User: The target is small nuclear ribonucleoprotein G from green plants: MSRSGQPPDLKKYMDKQLQIKLNANRLVTGTLRGFDQFMNLVIDNTVEVNGNDKNEIGMVVIRGNSVVTIEALEPVARPQQ

The starting binder is an antibody Fv: VH: QVQLQESGPGLVKPSETLSLTCTVSGFSISDDQWHWVRQAPGKGLEWLGVIDGDGDTEYNTPFTSRLTISVDTSKNQFSLKLSSVTAADTAVYYCARQYPVSIDHWGQGTLVTVSS VL: EIVLTQSPDFQSVTPKEKVTITCRASQSVFLLLHWYQQKPDQSPKLLIKHARKLASGIPSRFSGSGSGTDFTLTINSLEAEDAATYYCQQNYDDPYTFGQGTKLEIK

Backbone model:
Amino acid sequence: MSRSGQPPDLKKYMDKQLQIKLNANRLVTGTLRGFDQFMNLVIDNTVEVNGNDKNEIGMVVIRGNSVVTIEALEPVARPQQ
Amino acid sequence: QVQLQESGPGLVKPSETLSLTCTVSGFSISDDQWHWVRQAPGKGLEWLGVIDGDGDTEYNTPFTSRLTISVDTSKNQFSLKLSSVTAADTAVYYCARQYPVSIDHWGQGTLVTVSS
Amino acid sequence: EIVLTQSPDFQSVTPKEKVTITCRASQSVFLLLHWYQQKPDQSPKLLIKHARKLASGIPSRFSGSGSGTDFTLTINSLEAEDAATYYCQQNYDDPYTFGQGTKLEIK
Repeated sequence: MSRSGQPPDLKKYMDKQLQIKLNANRLVTGTLRGFDQFMNLVIDNTVEVNGNDKNEIGMVVIRGNSVVTIEALEPVARPQQ
Repeated sequence: QVQLQESGPGLVKPSETLSLTCTVSGFSISDDQWHWVRQAPGKGLEWLGVIDGDGDTEYNTPFTSRLTISVDTSKNQFSLKLSSVTAADTAVYYCARQYPVSIDHWGQGTLVTVSS
Repeated sequence: EIVLTQSPDFQSVTPKEKVTITCRASQSVFLLLHWYQQKPDQSPKLLIKHARKLASGIPSRFSGSGSGTDFTLTINSLEAEDAATYYCQQNYDDPYTFGQGTKLEIK
């Protein structure tokens, strides 16, 4: 199944700090710096939370198939209606 | 070691269908995204399209009516069919892997010449 | 469609010098820009992923910078084996596009 154009749902999260839940209950926070049509995410200033440990892992790419949820940790723009 | 190898006829007649197969070793084709890119002699790189392991595709706009990319997970292969070819389709054709967001492995490329 | 325009198209350079190649996108691609090296008669090879990160196995004399619309590939001390054509590529928006290429030759 092919797509043309963008997956625009993530555009509102660009340059926002996010909390991202991954498979196996893994959790990261970081700033969204890019995404593609397969929901692969470029995240910067990434902190991975693993039990009591918090690991700063810099800039990483998160595969779209590993993502369970995405939540903004700061306000995102809302449409004027 | 990851290897991608293009195979198929090197000469195709105008108006016929160009058909290529990429055989992947060292990785499962189910897990990543797989691209076809071509390069006309002396020219730059031109993206043709992409397929994932589930068979979801995206094609470059000029090719949407002529291009089919497909995947055969049992053979760990993906393939390209480009119909109604002309001399403008003469190029080196590369298959390539995207992981995770950039194209990190390329096949050696195969020249396909479209000529009577 | 996002057009990537590289500068220069061609440059003849002396070994050990610093080389800078630019790529300008017609609209923002954020960090979804990648750099490739292609030596004569070879396949492209990934150099820089998502604008700034060196790909595995690439010498540290290569670096990338930028975001949005303006990107730079730098070779800090050119080696003879760096004679090649360099391409930028974006995958933020369909269709994926490449820059026109920058050819480097050694004097």

How does it sit on the target?

Advisor: Every structure and every effect on binding here is a computational judgement from a modelled interface, not a measurement. Numbering runs sequentially along each chain.

Heavy-chain Asp31, Asp32 and Tyr99 gather around target Arg63, with Asp32 forming a salt bridge. Heavy-chain Gln33 and Val50 meet target Phe38. In the third heavy-chain loop, Gln98 hydrogen-bonds to target Asp36, while Pro100 and Val101 cover target Asn40 and Val61.

Light-chain Phe30, Leu31, Leu32 and Tyr92 lie across target Met14, Met59 and the strand from Arg33 to Phe35. Light-chain His50 rests against target Val42, Met59 and Val61. Each round is compared with the parent, meaning the best design so far.

User: How does light-chain Leu32Asp alter the way the binder recognises the target?

Advisor: Predicted recognition worsens sharply. The leucine lies against target Gly34 and Phe35, whereas the aspartate variant cannot be placed reliably. Burying a charge against this nonpolar patch is probably costly. The starting design remains the parent.

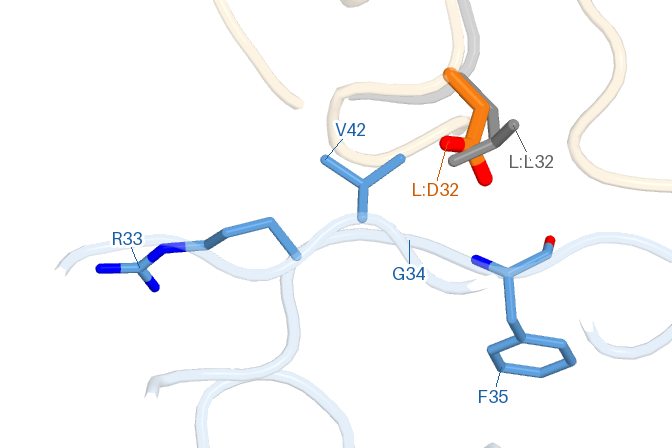
Light-chain Leu32Asp is laid onto the parent's pose, with the old side chain gray, the new one orange, and target Arg33, Gly34, Phe35 and Val42 blue. Each close-up shows one of several predicted models, with close polar atoms joined by dashes; only those that persist from model to model count as bonds in the text.

User: Does heavy-chain Gly55Pro hurt or help binding?

Advisor: Neither, by prediction. Glycine and proline both lack a lasting target contact at this spot in the second heavy-chain loop. Heavy-chain Glu58 loses its contact with target Gln37, at no evident cost. The mutation is not kept.

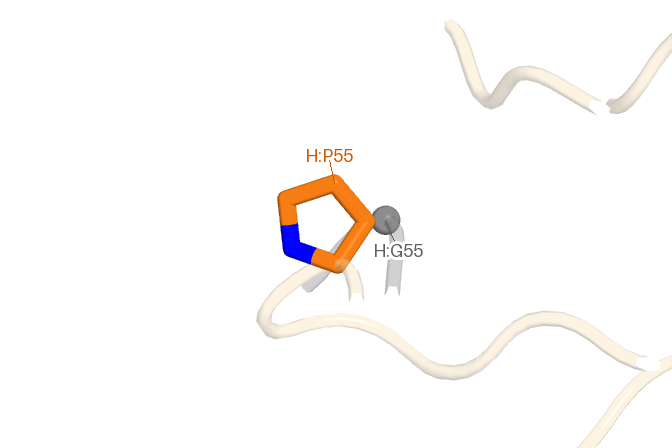
Heavy-chain Gly55Pro is shown, with no target residue near enough to draw.

User: Is binding stronger or weaker with heavy-chain Gly55Asn?

Advisor: It is predicted to be about equal. Asparagine offers a polar amide but finds no steady partner on the target, so the parent keeps its glycine.

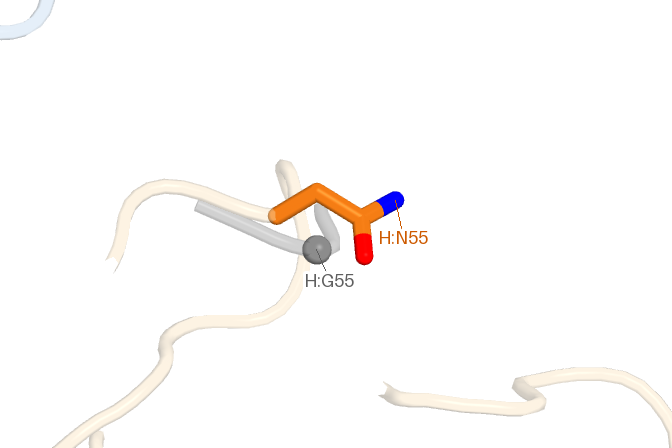
Heavy-chain Gly55Asn appears with no target residue in range.

User: Would you expect heavy-chain Val101Tyr to help the binder engage?

Advisor: No, it is expected to hinder engagement severely. Valine fits against target Asn40 and Val61, and with tyrosine no dependable arrangement emerges. The ring is probably too large for a space that suits a short branched side chain. Valine stays.

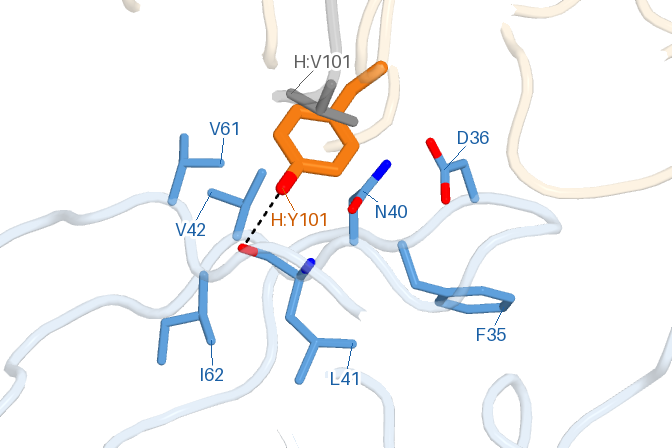
Heavy-chain Val101Tyr is shown among target residues including Asp36, Asn40, Val42 and Val61.

User: Is heavy-chain Gln33Tyr expected to increase affinity?

Advisor: No, a decrease is expected. This first-loop glutamine leans on target Phe38. Tyrosine could in principle stack there, but the variant's placement is uncertain, perhaps because a rigid ring adapts less readily than glutamine. The parent is unchanged.

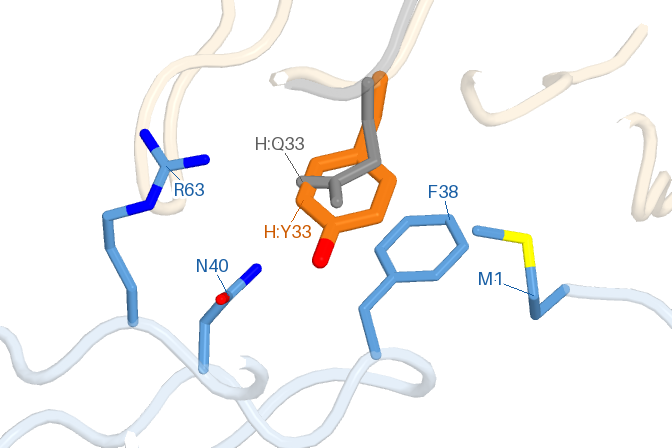
Heavy-chain Gln33Tyr is shown with target Met1, Phe38, Asn40 and Arg63.

User: What does heavy-chain Asp32Trp do to recognition?

Advisor: Modelled recognition becomes far worse. Aspartate pairs with the positive charge of target Arg63, and the tryptophan variant has no trustworthy bound position. Losing the salt bridge is the likely cause, possibly compounded by bulk. Aspartate is retained.

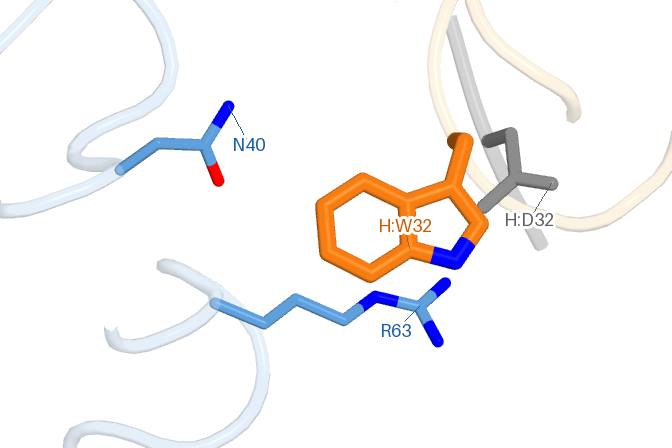
Heavy-chain Asp32Trp appears beside target Asn40 and Arg63.

User: Does heavy-chain Pro100Gly hurt or help?

Advisor: It helps predicted binding. Proline makes a backbone hydrogen bond to target Asn40 and touches target Val61. Glycine keeps the bond and gives up the valine contact, so contacts alone do not explain the gain. Removing the ring may let the loop settle with less strain. This variant becomes the parent.

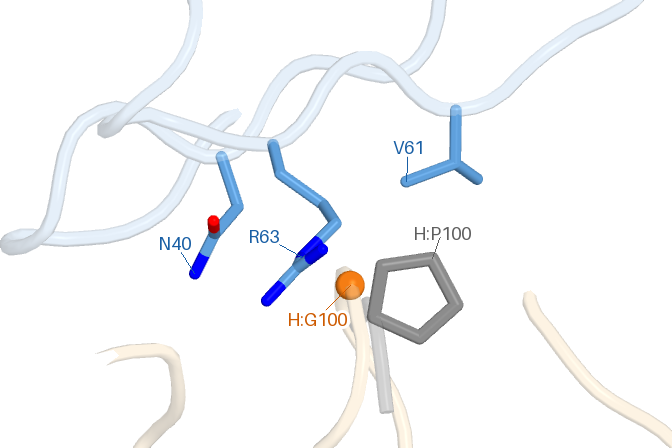
Heavy-chain Pro100Gly is shown with target Asn40, Val61 and Arg63.

User: Which word fits binding with light-chain Phe30Trp, stronger or weaker?

Advisor: Weaker, by a wide predicted margin. The phenylalanine, in the first light-chain loop, rests on target Met14, while the tryptophan variant yields no reliable complex. The larger ring may be hard to accommodate among this parent's surrounding residues. The parent stands.

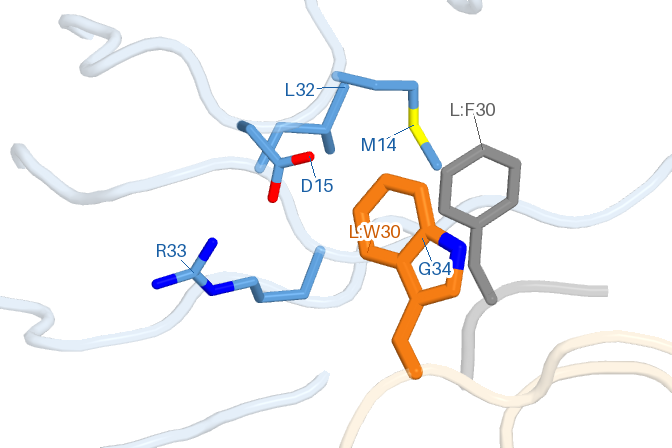
Light-chain Phe30Trp is shown near target residues including Met14, Asp15 and Arg33.

User: Should heavy-chain Gln98Asp help engagement?

Advisor: No, the prediction is much poorer engagement. Glutamine hydrogen-bonds to target Asp36, and with aspartate the binder's position becomes uncertain. The swap plausibly replaces a hydrogen-bond donor with a negative charge that repels the target's own. Glutamine stays.

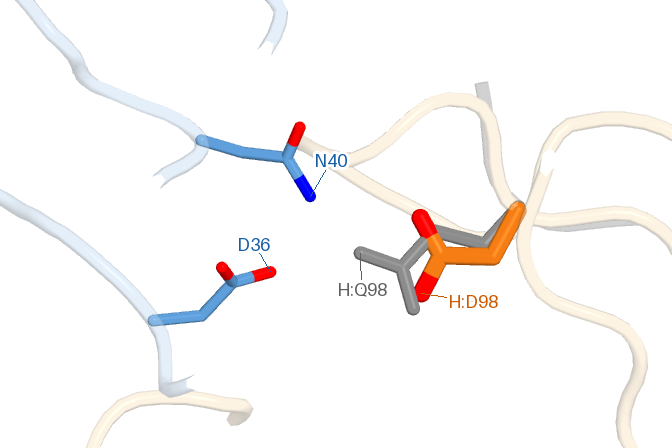
Heavy-chain Gln98Asp is laid onto the parent's pose beside target Asp36 and Asn40.

User: Is light-chain Asp94Thr expected to raise affinity?

Advisor: No change is expected. In the third light-chain loop, aspartate only grazes target Gln37, and threonine does the same. Charge seems to matter little at this edge, and the mutation is not carried forward.

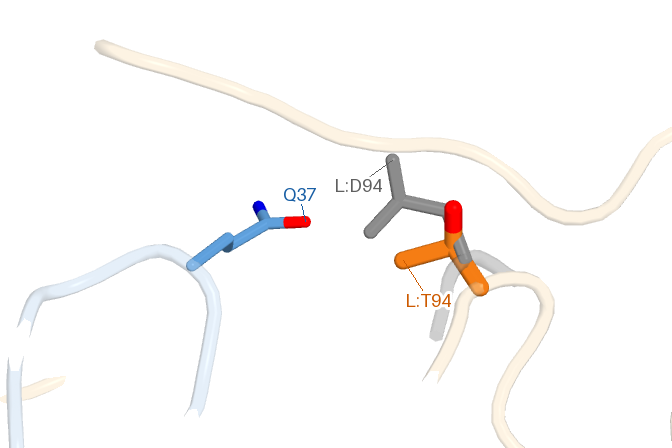
Light-chain Asp94Thr appears next to target Gln37.

User: How does heavy-chain Asp32Lys alter recognition?

Advisor: Recognition is predicted to worsen greatly. The acid that pairs with target Arg63 becomes a like charge, and no convincing bound arrangement results. Since tryptophan also fares badly here, the salt bridge itself appears important. The parent keeps aspartate.

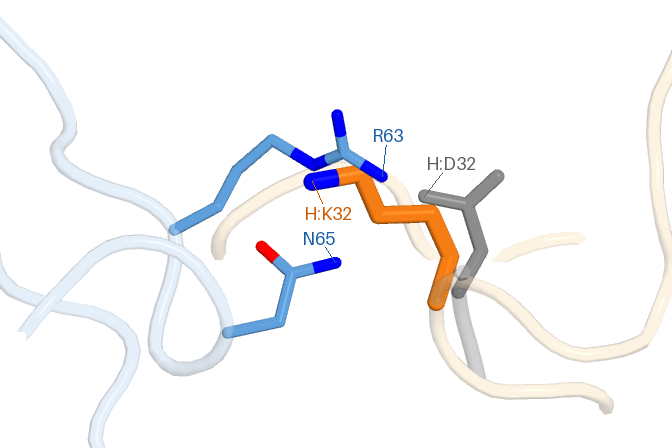
Heavy-chain Asp32Lys is overlaid on the parent's pose near target Arg63 and Asn65.

User: Say whether light-chain Leu31Val hurts or helps.

Advisor: Neither, as modelled. Leucine touches target Arg33 and Met59, while valine touches target Arg33 and Val42. One nonpolar contact seems to make up for the other, and the parent is unchanged.

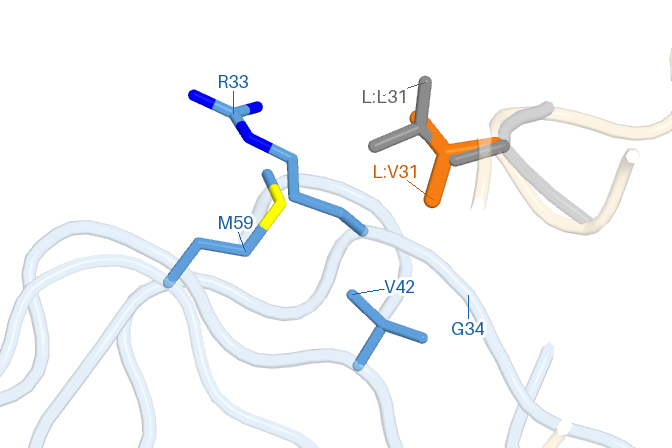
Light-chain Leu31Val is shown with target Arg33, Gly34, Val42 and Met59.

User: Is binding stronger or weaker with heavy-chain Gly100Phe + light-chain Asn91Asp + light-chain Asp94Ser?

Advisor: Much weaker, by prediction. In the parent, heavy-chain Gly100 bonds through its backbone to target Asn40, while light-chain Asn91 and Asp94 brush target Asp36 and Gln37 respectively. The variant cannot be positioned with any assurance. Phenylalanine may crowd the loop, or the new aspartate may repel target Asp36, but the effects cannot be separated. None of these mutations is kept.

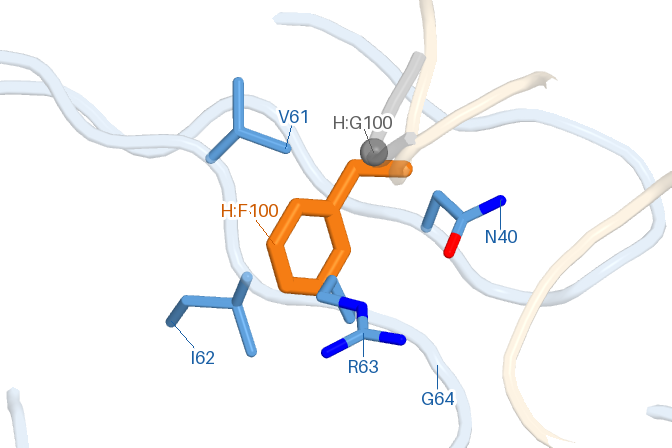
Heavy-chain Gly100Phe is laid onto the parent's pose near target residues including Asn40, Val61 and Arg63.

User: Would you expect light-chain Tyr92His to help the binder engage?

Advisor: Yes, it is expected to help. Tyrosine lies against target Phe35. Histidine preserves that contact and adds a hydrogen bond to the same residue's backbone. The smaller ring probably brings a nitrogen within reach of the strand. This becomes the parent, with heavy-chain Gly100 retained.

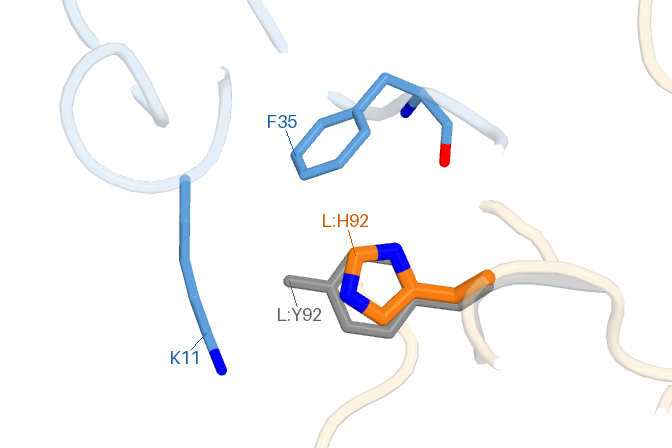
Light-chain Tyr92His appears with target Lys11 and Phe35.

User: Is light-chain Phe30Tyr expected to increase affinity?

Advisor: No, computed affinity stays about the same. Both rings rest on target Met14, and the added hydroxyl gains no evident partner. The parent does not change.

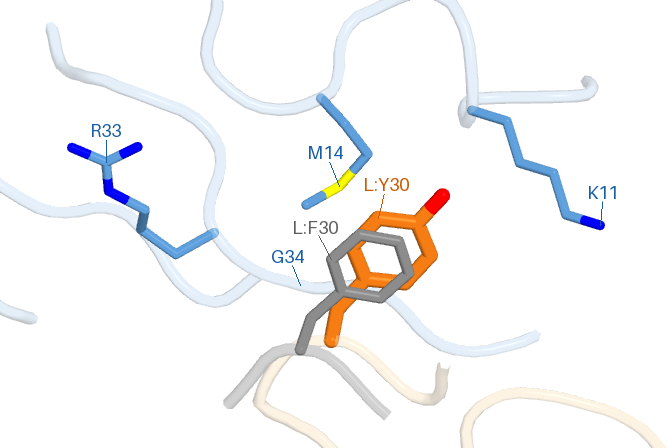
Light-chain Phe30Tyr is shown with target Lys11, Met14, Arg33 and Gly34.

User: How does light-chain His92Trp change recognition?

Advisor: Predicted recognition worsens. Tryptophan spreads over target Lys11, Met14 and Phe35 but lacks histidine's hydrogen bond to the Phe35 backbone. The backbone bond between light-chain Leu31 and target Arg33 also disappears. Broader packing apparently cannot repay the lost bonds along this strand, so histidine stays.

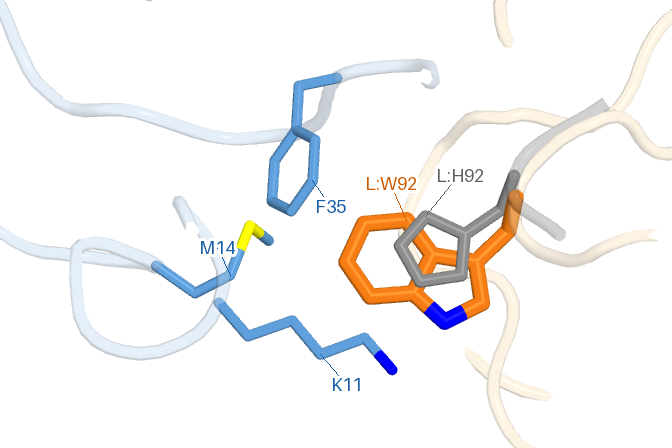
Light-chain His92Trp appears beside target Lys11, Met14 and Phe35.

User: Does heavy-chain Glu58Leu + light-chain Phe30Trp + light-chain Leu31Phe hurt or help?

Advisor: The combination helps predicted binding and becomes the parent. Heavy-chain Leu58 keeps glutamate's contact with target Gln37 and also reaches target Phe38, a natural partner for a nonpolar side chain. Light-chain Trp30 still covers target Met14 and extends to target Asp15. Light-chain Phe31 retains leucine's backbone bond to target Arg33 and its contacts with target Arg33 and Met59.

Wider packing may explain the gain, but no single mutation can take the credit. Light-chain Phe30Trp alone fares very badly on an earlier parent, so its effect seems to depend on the residues around it.

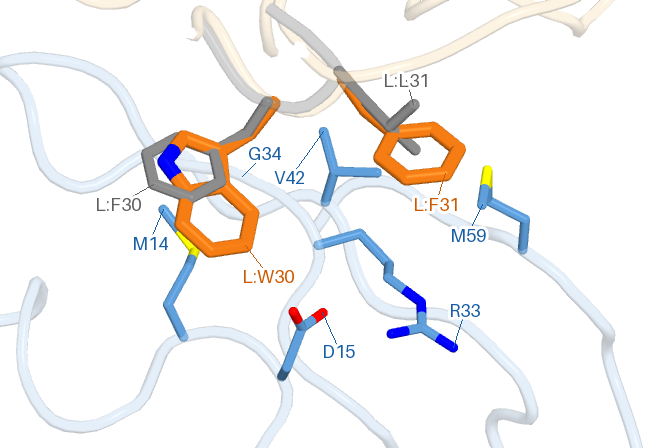
Light-chain Phe30Trp + Leu31Phe is shown with target residues including Met14, Asp15, Arg33 and Met59.

User: Which design comes out best overall?

Advisor: The best is the parent from that round: VH: QVQLQESGPGLVKPSETLSLTCTVSGFSISDDQWHWVRQAPGKGLEWLGVIDGDGDTLYNTPFTSRLTISVDTSKNQFSLKLSSVTAADTAVYYCARQYGVSIDHWGQGTLVTVSS VL: EIVLTQSPDFQSVTPKEKVTITCRASQSVWFLLHWYQQKPDQSPKLLIKHARKLASGIPSRFSGSGSGTDFTLTINSLEAEDAATYYCQQNHDDPYTFGQGTKLEIK

It carries heavy-chain Glu58Leu + Pro100Gly and light-chain Phe30Trp + Leu31Phe + Tyr92His. Its predicted binding is far better than the starting design's, and its interface is modelled with confidence.

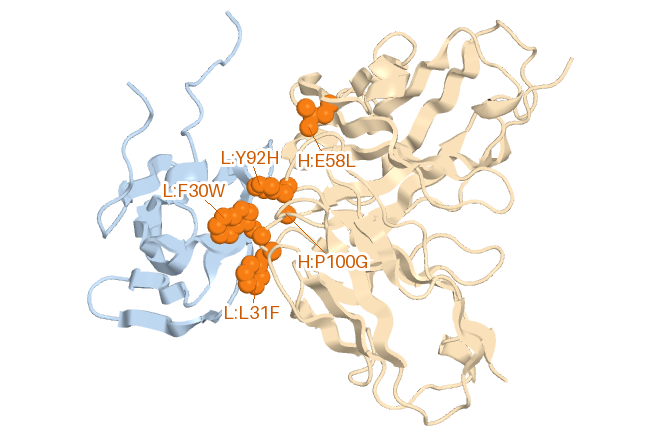
The whole final complex is shown with the target pale blue, the binder pale orange, and side chains that differ from the start as orange spheres.

User: What does this target want from a binder?

Advisor: The predictions favor well-matched polar anchors: aspartate at heavy-chain 32 for target Arg63, a neutral hydrogen-bond donor such as glutamine at heavy-chain 98 for target Asp36, and histidine at light-chain 92 for the backbone of target Phe35. Near target Asn40 and Val61 they favor compact residues, with glycine at heavy-chain 100 and valine at 101.

Around these anchors they favor largely nonpolar packing. Light-chain Leu32 covers target Gly34 and Phe35, while heavy-chain Val50 and Leu58 join heavy-chain Gln33 around target Phe38. Aromatic rings at light-chain 30 and 31 cover target Met14, Arg33 and Met59, although heavy-chain Leu58 and light-chain Trp30 and Phe31 are supported only as a set.

They disfavor losing the salt bridge, placing an acid at light-chain 32 or heavy-chain 98, putting tyrosine at heavy-chain 33 or 101, and trading hydrogen bonds for bulk at light-chain 92. The single mutations tried at heavy-chain 55 and light-chain 94, at or beyond the rim of the interface, make little predicted difference.